The starting design is a 67-residue helical minibinder set against a DUF6957 domain-containing protein from Pseudomonas.

Target sequence: MSAILLELEDLLYGGGEPMNGFSGEIWEAEVEALLSFPNKPFCLVRDWRIIEIEVDDAYRKSLAEDGLMPFVLYARSVVMHSTGKRQPNDWVRSTFQRSLTRDYVFESVNTAYVLIGRGVRKKGSGRAVCSIGR

Starting binder: NELKELYKLILAEKDLDKLRGYIKEFFKLFLAYHRKQRQGKKPGSPEYQEYFKMFLEVAEIYYRKFQ

Backbone model:
């Protein structure tokens, strides 16, 4: 078994640092997303993890110049997407994090994700993250 | 029309339990309306902008009173 396949399995199914996520009702999560980012599509997700991408200092600086941080969201279960781009029970992988509000609104460039229920934070390589869904 | 009626009730209601109920119903209706408009790509019609202003005011009340 290649090292990359073992790392990918760990990213998708392994443990990590526990995070609490959003604990309210679904309609409250929709309200939170719309208030935080009224002009951005939003996506409510379960069974999620925030993955810190291991990058060198030059790459980290490049991301920061664009207002981005080296974190990516992976979630096994979409609850709903505000425009219908994703169907319930789809999986999703985000682009890089722009912000994380109240530890449960994960903003990427094009989408705000509300992280429903408990999840984890963990580290991973860019190679492994790019292999999700391949 | 139901959104406007709920909005008026919300502005006037003093009983916190009733107020929370009206706010929940307002949000459910507004979120359904928002989904039909497929928001996130358009600034919206003048009608949408009017309802969005109500949404912001109702949300302010909700967070001030219940969060």

All structures and binding outcomes here are computed, not measured.

The binder lays its second and third helices across a target helix. Binder Phe27, Phe30, Phe55 and Ala59 cover a hydrophobic strip of target Trp27, Val31, Leu34 and Leu35. Around it, binder Lys24 and Arg35 form salt bridges with target Glu25 and Glu30, while binder Tyr62 and Tyr63 hydrogen-bond to target Glu28 and Glu32. Below, residues belong to the binder unless marked as the target's.

Q: Does leucine in place of Pro43 improve the fit to the target?

A: Yes, predicted binding improves. Neither residue makes steady target contact from this loop, and Phe52 leaves target Leu34, so the contacts do not explain the gain. Leu43 is carried forward.

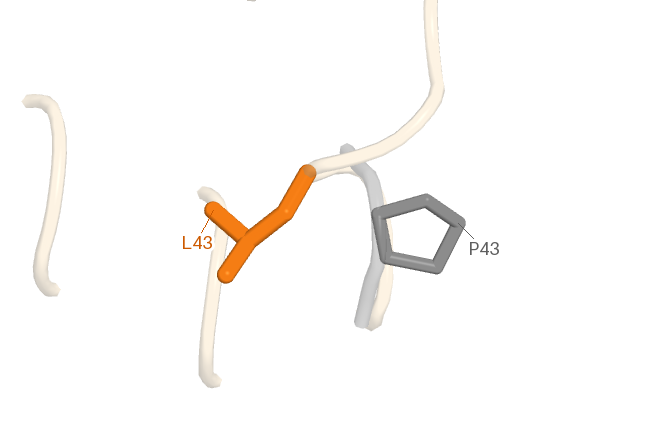
Leucine (orange) in place of Pro43 (gray), with no target residue (blue in other views) near enough to draw. Each close-up shows one of several predicted models, with close polar atoms joined by dashes; some don't hold up in repeat predictions, and the text doesn't count them.

Q: Does tyrosine in place of Leu31 help or hurt?

A: It hurts predicted binding badly. Leu31, on helix 2, rests against target Glu30, and the tyrosine variant cannot be placed reliably. The site may not accommodate a ring tipped with a polar hydroxyl. Leucine stays.

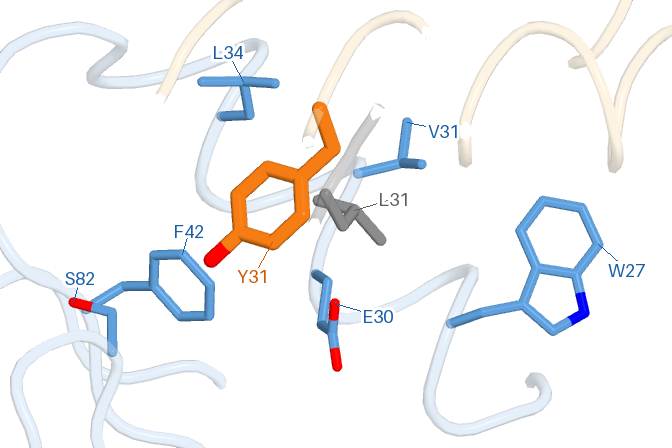
Tyrosine in place of Leu31, with target Trp27, Glu30, Val31, Leu34 and Phe42.

Q: Is binding enhanced by glutamate in place of Gly21 and alanine in place of Leu31?

A: No, it is predicted to be greatly diminished. Position 21, on helix 2, has no steady contact either way. Ala31 only grazes target Glu30, and Arg38 loses a hydrogen bond to the backbone of target Lys40. Alanine may leave a gap, though this step does not separate the edits. Both are dropped.

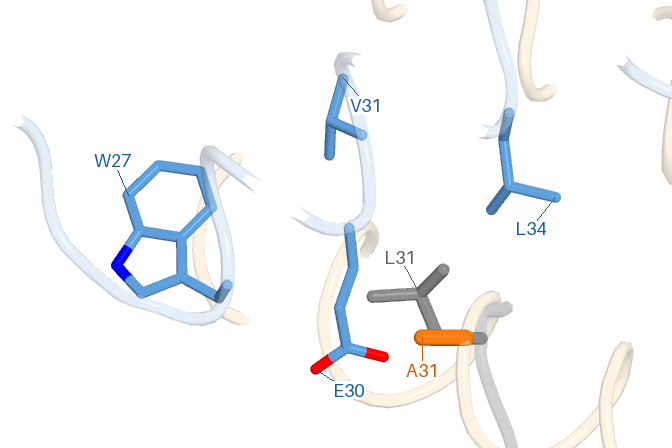
Alanine in place of Leu31, with target Trp27, Glu30, Val31 and Leu34.

Q: Which binds more strongly, the best design so far or a variant with tyrosine in place of His34 and valine in place of Phe52?

A: The best design so far, by a wide computed margin, so it stands. Tyr34 keeps histidine's contact with target Leu34, reaches target Phe42 and hydrogen-bonds to the target's Lys40 backbone. Val52, on helix 3, still meets target Pro38. Other contacts form nearby, but the Lys24 salt bridge, the Arg38 hydrogen bond and Ala59's contact with target Leu35 vanish. Gains at one edge may come at the cost of the overall seating.

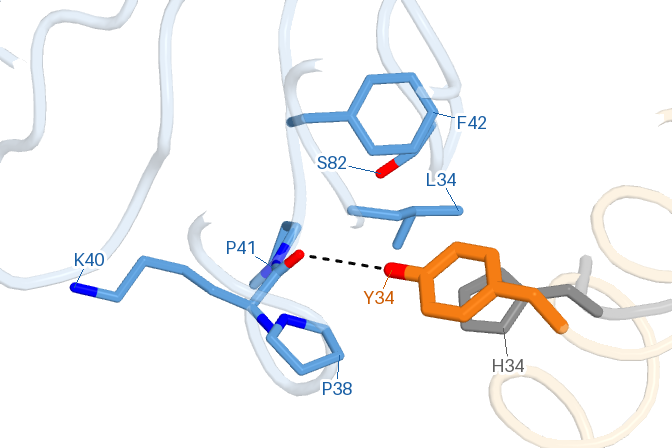
Tyrosine in place of His34, with target Leu34, Pro38, Lys40 and Phe42.

Q: What happens to affinity with asparagine in place of Leu31, phenylalanine in place of Ala59 and valine in place of Tyr62?

A: Predicted affinity falls sharply, and the edits are discarded. No dependable complex emerges. Beforehand, Leu31 meets target Glu30, Ala59 meets target Leu35, and Tyr62 engages target Trp27 and Glu28. Added polarity, added bulk or the missing ring could each be responsible.

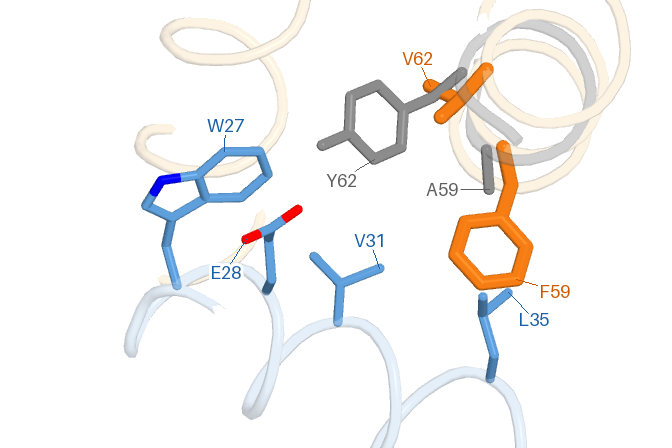
Phenylalanine in place of Ala59 and valine in place of Tyr62, overlaid on the earlier pose with target Trp27, Glu28, Val31 and Leu35.

Q: If built, would a variant with arginine in place of Phe27 beat the best design so far?

A: Probably not; it is expected to fall far short. Phe27 lies against target Trp27 and Val31, whereas the arginine variant finds no convincing position. A charge probably suits this greasy patch poorly. Phe27 stays.

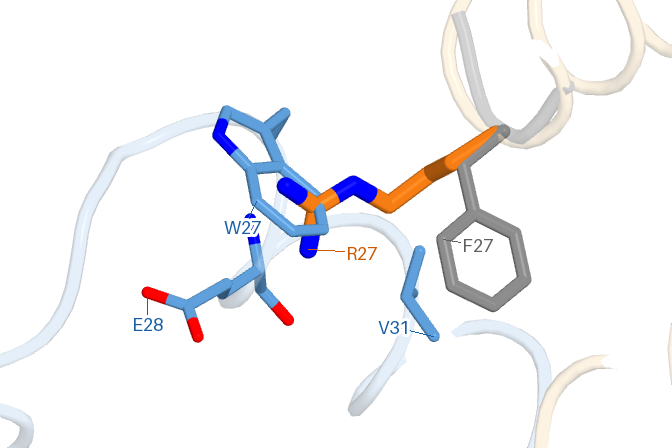
Arginine in place of Phe27, overlaid on the earlier pose with target Trp27, Glu28 and Val31.

Q: Does the interface improve with tryptophan in place of Lys24, threonine in place of Phe30 and glutamine in place of Arg35?

A: No, modelled binding is far worse, and none is kept. Lys24 pairs with target Glu25 and leans on target Trp27, Phe30 covers target Leu34, and Arg35 now only brushes target Ser82. The variant's placement is uncertain, but losing a salt bridge and a ring from helix 2 is plausibly costly.

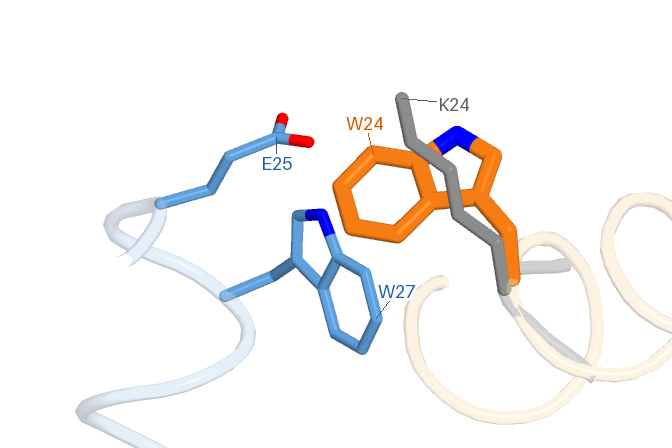
Tryptophan in place of Lys24, overlaid on the earlier pose with target Glu25 and Trp27.

Q: Do phenylalanine in place of His34 and aspartate in place of Tyr63 help or hurt?

A: They hurt severely in the prediction and are dropped. Phe34 touches target Leu34 as histidine does, but Asp63 gives up tyrosine's contacts with target Glu32 and Leu35. The Lys24 salt bridge, the Arg38 hydrogen bond and Tyr62's packing against target Trp27 also go. A short acid near a target glutamate is the likelier culprit, though it is not tested alone.

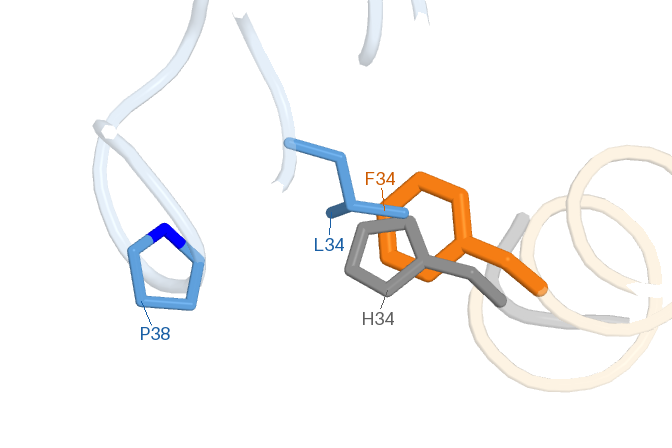
Phenylalanine in place of His34, with target Leu34 and Pro38.

Q: Is binding enhanced by glutamate in place of both Arg38 and Tyr48, with phenylalanine in place of Tyr62?

A: No, computed binding is diminished, so the edits are left behind. Position 38 trades its hydrogen bond to target Lys40 for contact with target Thr83, and position 48 has no steady contact either way. Phe62 still meets target Trp27 but lacks the hydroxyl that bonds to target Glu28. The missing hydrogen bonds may explain the decline.

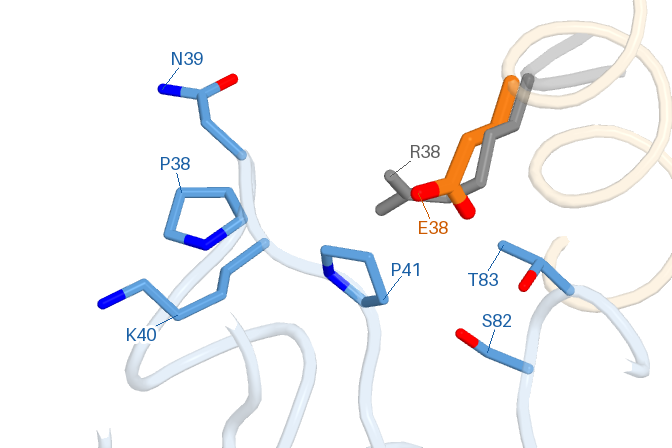
Glutamate in place of Arg38, with target Lys40, Ser82 and Thr83.

Q: How does a variant with phenylalanine in place of His34, tyrosine in place of Arg38 and glutamine in place of Phe55 rank against the best design so far?

A: The best design so far is predicted to bind far more strongly and is retained. The variant has no trustworthy pose. His34 and Arg38 contact target Leu34 and Lys40, while Phe55, on helix 3, spans target Val31, Leu34 and Leu35. A polar amide at that central spot may do the most harm.

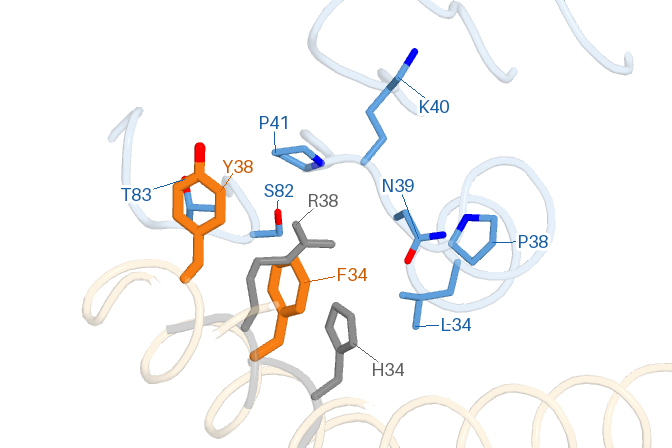
Tyrosine in place of Arg38 and phenylalanine in place of His34, with target Leu34, Pro38, Lys40 and Ser82.

Q: What do histidine in place of Lys24, methionine in place of Phe52 and tyrosine in place of Phe55 do to affinity?

A: They lower predicted affinity steeply and are not kept. The edits remove the charge facing target Glu25 and the ring on target Pro38, and bring a hydroxyl to the hydrophobic strip. Without a reliable complex, their shares of the loss are unknown.

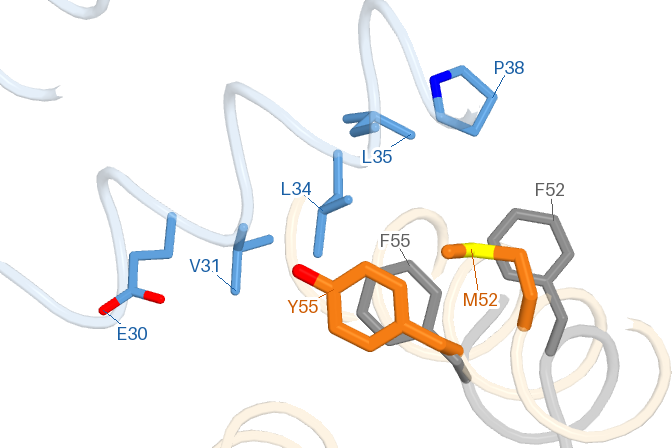
Tyrosine in place of Phe55 and methionine in place of Phe52, with target Val31, Leu34, Leu35 and Pro38.

Q: Would a binder made with aspartate in place of Phe52 outdo the best design so far?

A: Probably not; it is predicted to fall short. Asp52 loses the ring's contact with target Pro38, and the Arg38 hydrogen bond disappears too. A small charged group seems a poor partner for proline's nonpolar ring. Phe52 stays.

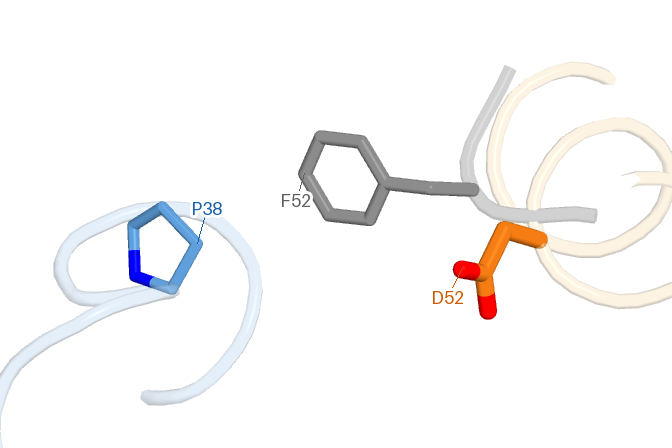
Aspartate in place of Phe52, with target Pro38.

Q: Do phenylalanine in place of Leu31 and asparagine in place of Arg38 improve complementarity?

A: Yes, modelled binding improves, and both are carried forward. Where leucine meets only target Glu30, Phe31 also reaches target Val31, Leu34 and Phe42. Position 38 switches from target Lys40 to hydrogen bonds with the backbone and side chain of target Ser82. Gln39, Phe52 and Tyr63 gain contacts with target Thr83, Leu34 and Val31, respectively. Phenylalanine may fill a hollow that cannot take tyrosine's hydroxyl, although neither edit can claim the gain alone.

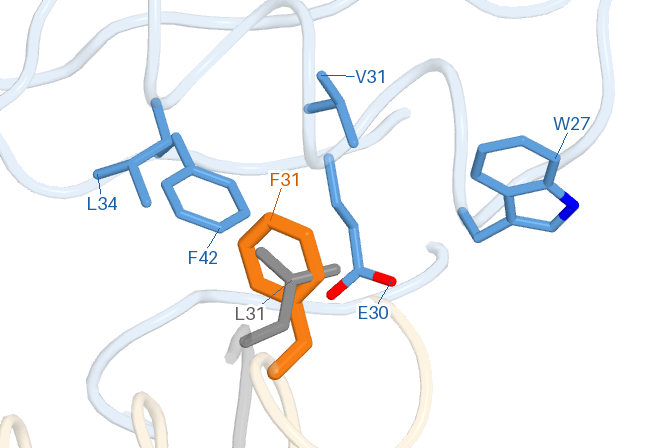
Phenylalanine in place of Leu31, with target Glu30, Val31, Leu34 and Phe42.

Q: Do methionine in place of Phe52 and tryptophan in place of Ala59 help or hurt?

A: They hurt predicted binding greatly and are discarded. Met52 keeps target Leu34 but loses target Pro38. Trp59 keeps target Leu35 and adds target Val31, which Tyr63 gives up, and Asn38 loses its bond to the target's Ser82 side chain. The bulky indole may wedge the helices apart.

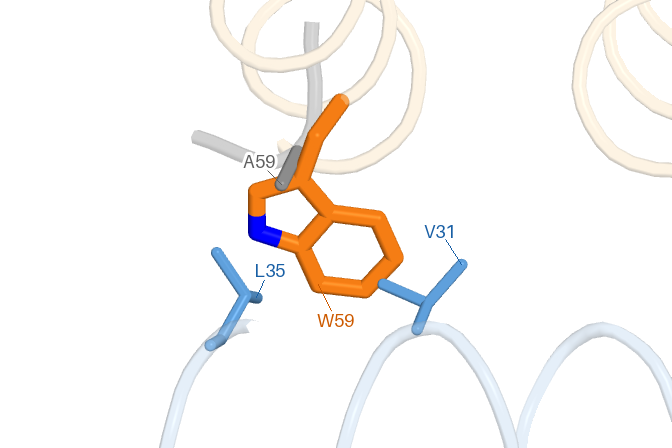
Tryptophan in place of Ala59, with target Val31 and Leu35.

Q: Is binding enhanced by glutamate in place of Lys28, proline in place of Ala32 and tryptophan in place of Tyr33?

A: Yes, it is predicted to be enhanced, and all three helix 2 edits are kept. Glu28 newly touches target Trp27, while positions 32 and 33 still lack steady contact. Arg20 gains a salt bridge to target Glu28, and Ile23 and Tyr62 settle against target Trp27 and Glu28, respectively. Yet the new glutamate sits near the like-charged target Glu25, Asn38 loses its bond to the target's Ser82 side chain, and proline usually strains a helix. Perhaps the helix shifts favorably; the contacts do not reveal which edit matters.

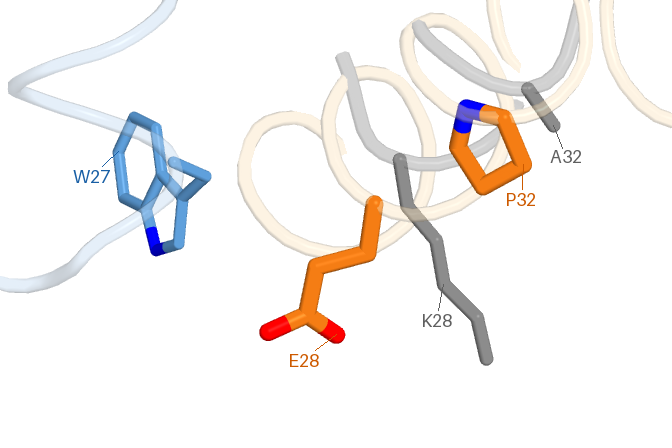
Glutamate in place of Lys28 and proline in place of Ala32, with target Trp27.

Q: Which binds more strongly, a variant with leucine in place of Phe27 or the best design so far?

A: The best design so far is predicted to be stronger. Leu27 still touches target Trp27 and Val31, but Ile23 loses its hold on that tryptophan. The broader aromatic ring seems to support this patch better, and Phe27 stays.

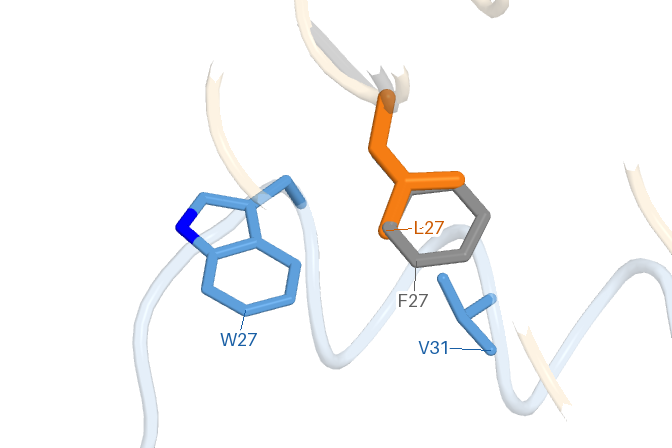
Leucine in place of Phe27, with target Trp27 and Val31.

The best design overall carries Glu28, Phe31, Pro32, Trp33, Asn38 and Leu43. Its interface is confidently modelled, and it is predicted to bind far better than the start.

Final binder: NELKELYKLILAEKDLDKLRGYIKEFFELFFPWHRKQNQGKKLGSPEYQEYFKMFLEVAEIYYRKFQ

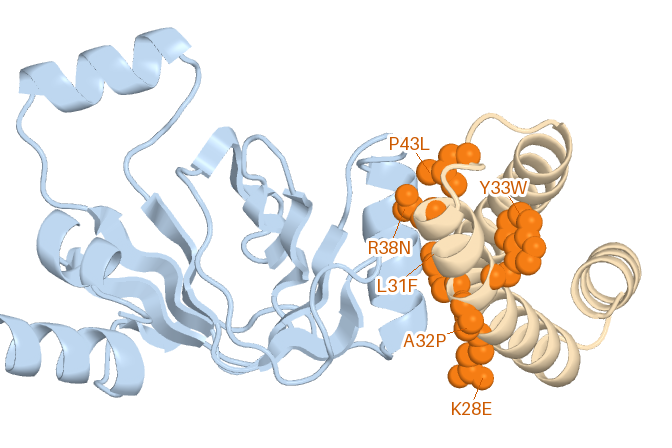
The final complex, with the target pale blue, the binder pale orange and side chains that differ from the start as orange spheres.

The predictions favor a binder that covers target Trp27, Val31, Leu34 and Leu35 with phenylalanines at 27, 30, 31, 52 and 55. Single edits support the rings at 27 and 52 most directly. Contacts and combined edits also point to a small residue at 59, histidine at 34, tyrosines at 62 and 63, positive charges at 20 and 24 facing the target's glutamates, and amides at 38 and 39 beside target Ser82 and Thr83. The predictions argue against putting charges or extra hydroxyls on the hydrophobic strip, shrinking its aromatic partners, or crowding position 59.